Side-chain variants of a minibinder against an extradiol dioxygenase domain protein

The target was an extradiol ring-cleavage dioxygenase class III enzyme subunit B domain-containing protein from leotiomyceta, possibly a single domain of it. All structures and binding effects here were computed and would need confirming by experiment.

Target sequence: MASKAPVYFFSHGGPDVQYNTRHPAYPVLQNIGKEITQKVKPKAVVVFSGHWEGEPNTVLINKAEHTDLIYDFYGFPPEFYKAQYPNRGDPDLAFKIMSLLDSAGIKSKGVTRGLDHGVWSGFHVAFHPEQNTLNVPIVQVSLYMSEDPDKHYRLGQAVSSLRDEGIVIIGAGMSVHNLRDYMLSRDKSDPMPYSVSFDEALKEAVEAPPAERQVRMAEAARRPDARQAHPVGFPEVFGQDT

Starting binder, 64 residues: MLTLREALRALAARGALPPSMIALDAAGEEVEVRLTESSRDEDGNSAEVYRSEDESLRYVFATF

The binder's fourth strand paired with the target strand running from Val7 to Ser11. On one side, the binder's helix lay against target Asp199, Leu202, Lys203 and Val206. On the other, its third strand met target Pro24, Ala25 and Val28. Each trial mutated the best design so far, called the parent.

Trial 1 changed glutamate 32 to valine and valine 60 to tyrosine. Put simply, the binder was predicted to stick about as before. Binder position 32, in the second strand, had no lasting contact either way. In the fourth strand, Tyr60 kept valine's backbone bonds to target Phe9 and Ser11 and its packing against Phe10 and Ile32, so the larger ring found no new partner. The parent stayed.

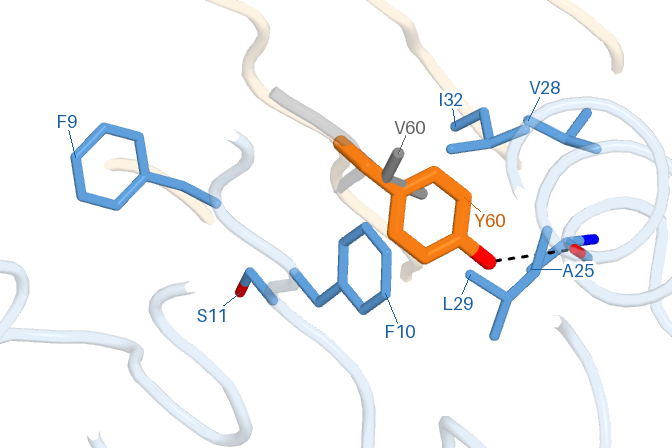
Valine 60 to tyrosine near target Phe10 and Ile32, with the old side chain gray, the new one orange and target residues blue. Here and below, any dashes link polar atoms that lie close in one sampled model; the discussion ignores those that don't recur across predictions.

Trial 2 changed serine 39 to arginine and arginine 58 to valine. Introduced into the parent, these produced a large gain in predicted binding. In the second strand, Ser39 had only grazed target Pro24, whereas the longer Arg39 lay against Pro24, Pro27 and Val28. In the fourth strand, Val58 gave up a salt bridge to target Glu35 but kept the backbone pairing and the contact with Tyr8. Broader packing and valine's preference for strands may both have helped, though neither was isolated. Both mutations were carried forward.

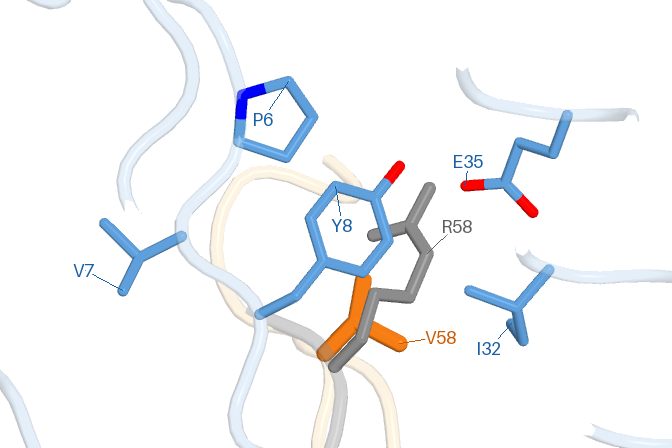
Arginine 58 to valine, with target Val7, Tyr8 and Glu35.

Trial 3 changed leucine 2 to tyrosine and leucine 11 to glutamine. The model expected binding to hold. Binder position 2, in the opening loop, stayed unengaged. In the helix, polar Gln11 lost leucine's packing against target Leu202 and Lys203, and binder Arg14 lost its salt bridge to target Asp199. The contacts did not explain why this cost so little. The parent was retained.

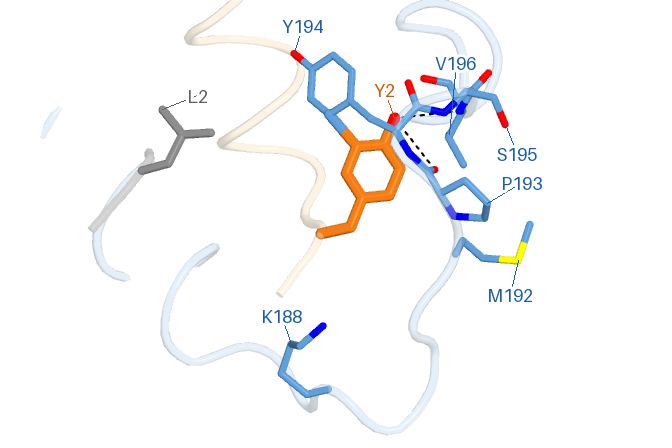
Leucine 2 to tyrosine near target Met192 and Tyr194, with the old binder overlaid on the new pose.

Trial 4 changed serine 20 to arginine and glycine 28 to aspartate. Predicted call: no real difference. In the first strand, Arg20 lost serine's faint touch on target Glu207. In the second, Asp28 kept the backbone bond to target Tyr153 and added a hydrogen bond and packing there, perhaps offset by the cost of drawing a charge out of water. Neither mutation was kept.

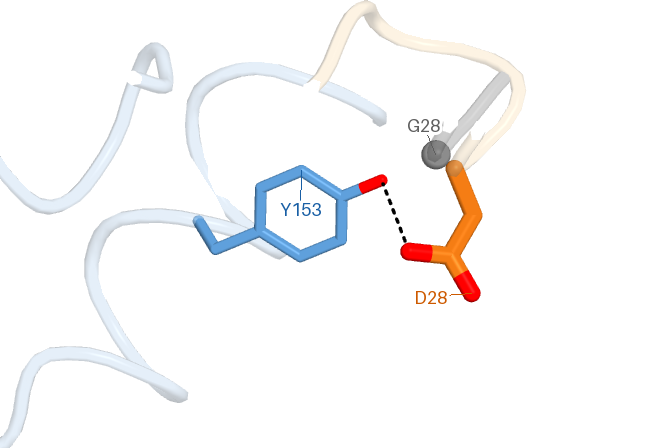
Glycine 28 to aspartate beside target Tyr153.

Trial 5 changed arginine 5 to phenylalanine and glutamate 48 to tyrosine. Put simply, the pair made the modelled binder stick more tightly. In the helix, Arg5 had hydrogen-bonded to target Ser11, while Phe5 nestled against Phe9, Ser11 and Met174, a largely nonpolar patch suited to a ring. The pose shifted, bringing binder Phe61 onto target Ser11. Position 48, in the third strand, remained out of steady contact, making Phe5 the likelier but unproven contributor. This variant became the parent.

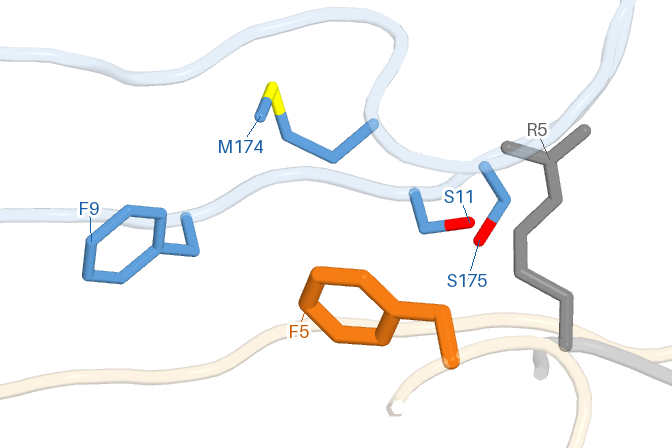
Arginine 5 to phenylalanine near target Phe9, Ser11 and Met174, with the old binder overlaid on the new pose.

Trial 6 changed glutamate 6 to threonine and isoleucine 22 to methionine. In the parent, these produced no net change in computed binding. Helix residue Glu6 had brushed target Val176, and Thr6 hydrogen-bonded to the backbone of target His177. In the first strand, Met22, nonpolar like isoleucine, preserved the contacts with target Pro210 and Arg213. The parent stood.

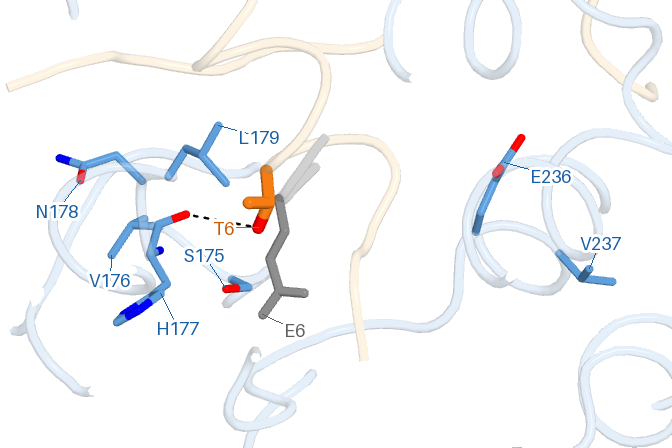
Glutamate 6 to threonine, with target Val176, His177 and Glu236.

Trial 7 changed phenylalanine 5 to tyrosine and arginine 51 to serine. Binding was expected to stay level. Binder Tyr5 still touched target Ser11 but left Phe9 and Met174, and the short Ser51, in the third strand, lost the salt bridge to target Glu35. New backbone bonds from binder Asp25 and Ala26 to target Tyr153 and Gln157 may have compensated. Both mutations were dropped.

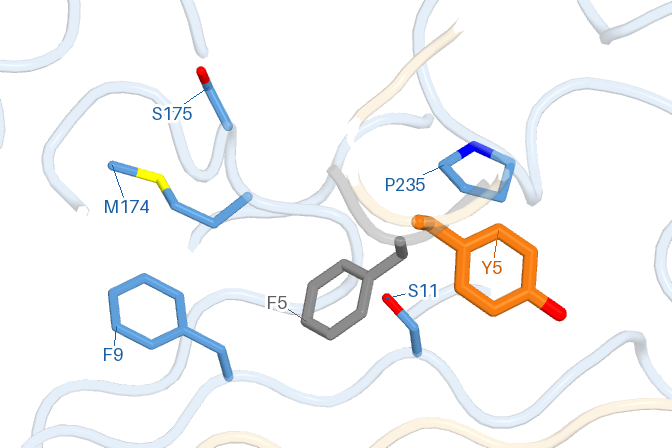
Phenylalanine 5 to tyrosine, with target Phe9, Ser11 and Met174.

Trial 8 changed aspartate 25 to asparagine and tyrosine 59 to leucine. Computed call: about the same. First-strand position 25 traded a glancing contact with target Tyr153 for one with Phe238. Fourth-strand Leu59 rested on target Phe9 as tyrosine had, suggesting that nonpolar bulk sufficed without a ring. The parent was unchanged.

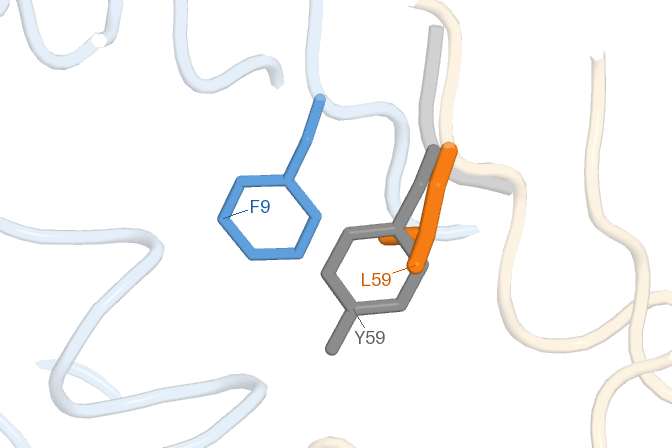
Tyrosine 59 to leucine beside target Phe9.

Trial 9 changed arginine 39 to lysine and asparagine 45 to aspartate. In short, the predicted grip was much as before. Binder Lys39 kept target Val28 but lost Pro24 and Pro27, so arginine's full footprint seemed dispensable. Third-strand Asp45, similar in shape to asparagine, still sat against target His23 and Pro24. The parent stayed.

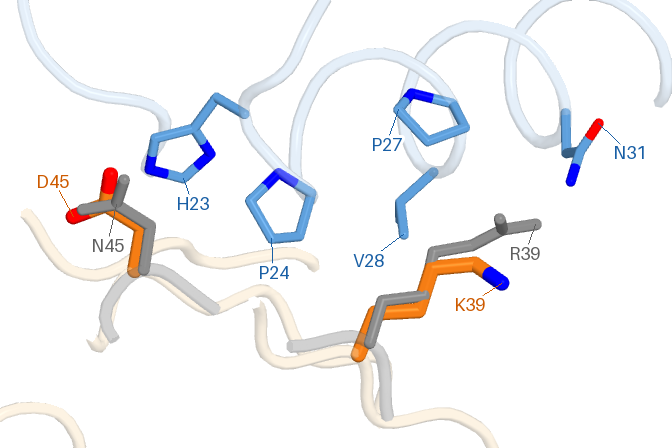
Arginine 39 to lysine and asparagine 45 to aspartate, with target His23, Pro24, Pro27 and Val28.

Trial 10 changed leucine 11 to asparagine and arginine 51 to lysine. Introduced into the parent, they produced a loss in predicted binding. Binder Leu11 had fitted against target Asp199, Leu202, Lys203 and Val206. Asn11 held none of these, and the binder took a different pose. Lys51 preserved the salt bridge to target Glu35. Lost helix packing was a plausible but incomplete explanation, since glutamine had shed its packing without penalty. The variant was set aside.

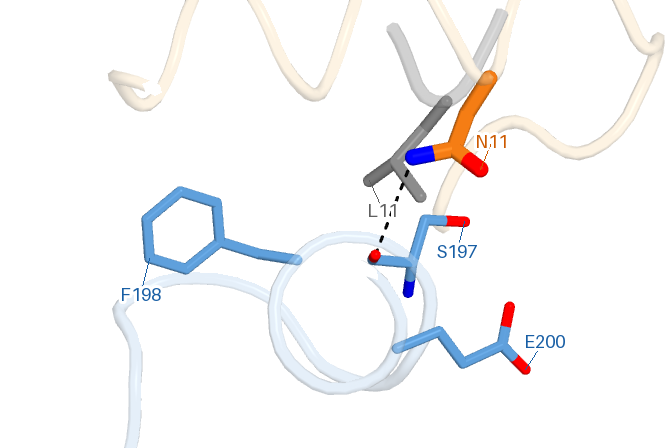
Leucine 11 to asparagine near target Ser197, Phe198 and Glu200, with the old binder overlaid on the new pose.

Trial 11 changed leucine 11 to glutamine and alanine 62 to serine. For this pair, the model expected binding to hold. Binder Gln11 again let go of the target helix. Fourth-strand Ser62 stayed paired with target Ser11 and replaced packing against His12 with a hydrogen bond to its backbone. That bond, and new ones to target Tyr153 and Gln157, may have balanced the loss. The parent was kept.

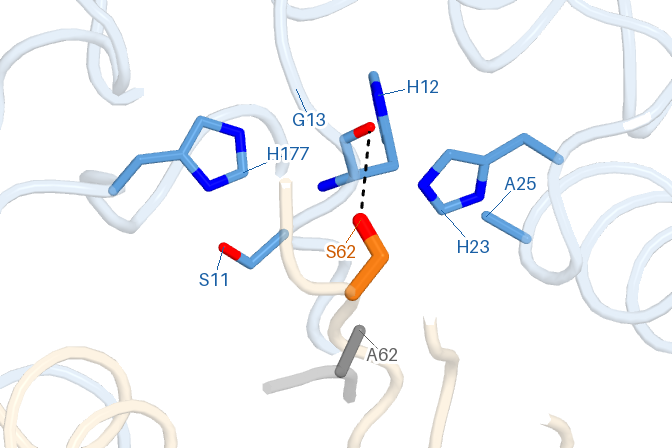
Alanine 62 to serine, with target Ser11, His12 and Gly13.

Trial 12 changed arginine 51 to lysine and valine 58 to glutamate. Predicted call: far worse. The variant could not be placed reliably, so its contacts were unknown. In the parent, Arg51 had bridged to target Glu35 and Val58 had lain against target Tyr8. Glutamate favors strands less than valine and might be repelled by target Glu35, although a share for Lys51 could not be excluded. Neither was carried forward.

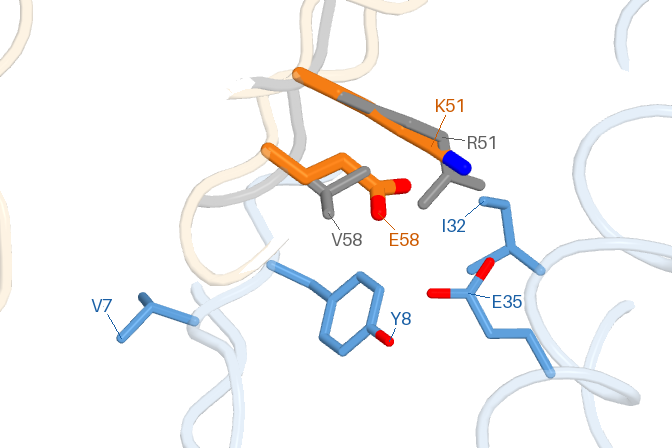
Valine 58 to glutamate and arginine 51 to lysine near target Tyr8 and Glu35, with the variant overlaid on the parent's pose.

Trial 13 changed glycine 28 to isoleucine and phenylalanine 61 to glutamate. Put simply, the binder was predicted to stick less tightly. In an altered pose, Ile28 met target Val7 and Arg163 instead of bonding to Tyr153, and fourth-strand position 61 moved from target Ser11 to Val176. Either bulk in place of glycine or charge in place of a ring could have upset the fit. The parent remained.

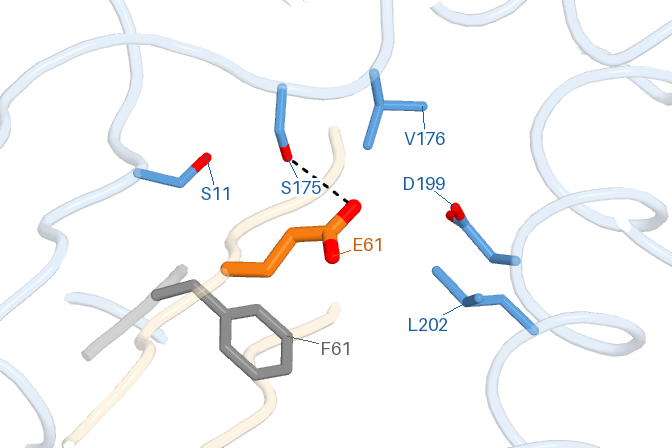
Phenylalanine 61 to glutamate, with target Ser11, Val176 and Asp199.

Trial 14 changed alanine 10 to arginine and arginine 14 to tyrosine. Together they produced no net change in modelled binding. Along the binder helix, Arg10 reached target Leu202 and Ala229, where alanine had only skimmed Leu202. Tyr14 stayed against target Asp199 but lost the salt bridge and a hydrogen bond to Ser195. Added packing may have offset the lost polar bonds. The parent stood.

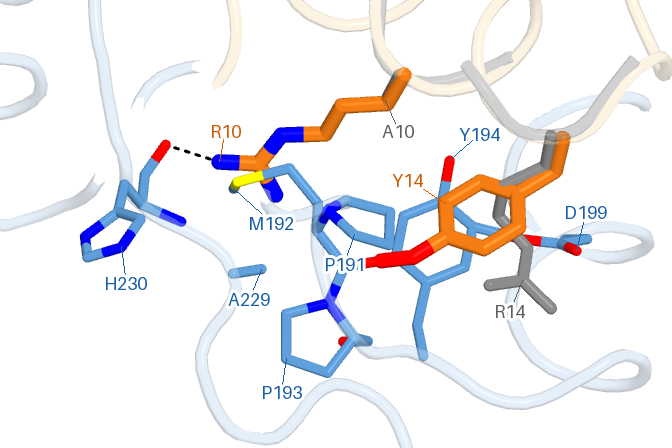
Arginine 14 to tyrosine and alanine 10 to arginine, with target Tyr194, Asp199 and Ala229.

Trial 15 changed glutamate 30 to valine and phenylalanine 61 to tyrosine. The model expected binding to fall. Second-strand position 30 lost marginal contacts with target Pro209 and Pro210. Binder Tyr61 scarcely reached target Ser11, and binder Phe5 came away from target Phe9 and Met174. The added hydroxyl may have disturbed this cluster, though it was not tested alone. The mutations were not kept.

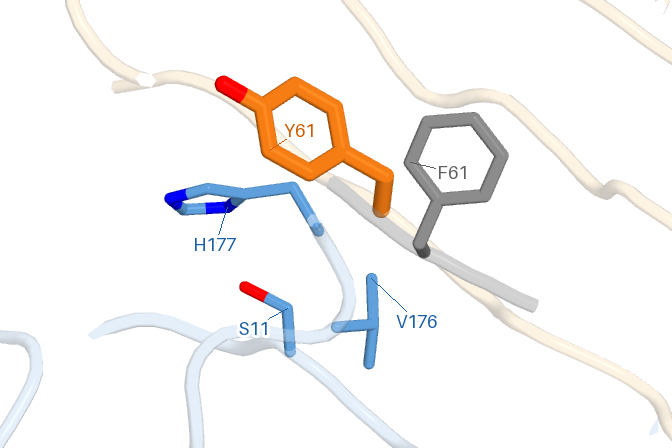
Phenylalanine 61 to tyrosine, with target Ser11, Val176 and His177.

The best design overall came from trial 5 and carried Phe5, Arg39, Tyr48 and Val58. Its predicted binding ranked far above the start, with a confidently modelled interface.

Final sequence: MLTLFEALRALAARGALPPSMIALDAAGEEVEVRLTESRRDEDGNSAYVYRSEDESLVYVFATF

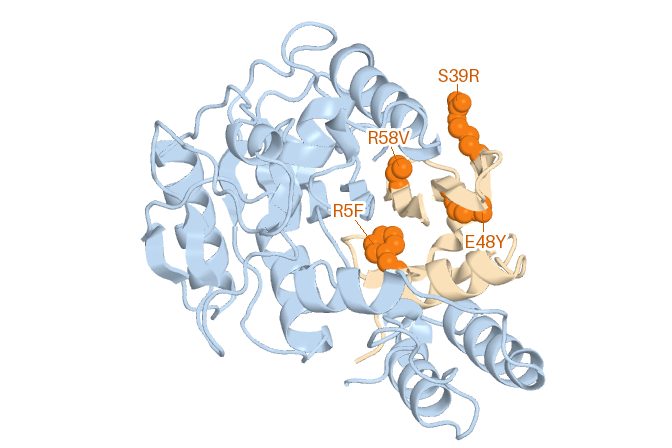
The final complex, with the target pale blue, the binder pale orange and side chains that differ from the start as orange spheres.

Against this target, the predictions favored a binder strand paired with target Val7 to Ser11 and lined with nonpolar side chains: valine at binder position 58, tyrosine or leucine at 59, valine or tyrosine at 60, and phenylalanine at 61. They also favored an aromatic ring at binder position 5, near target Phe9 and Met174, and a long arginine or lysine at 39, over target Val28. Binder Leu11 covered the target helix around Leu202, although glutamine was tolerated. Extra hydrogen bonds brought no clear predicted gain, and individual salt bridges appeared expendable. The substitutions to avoid, each inferred from paired mutations, were glutamate at binder position 58, glutamate or tyrosine at 61, and asparagine at 11.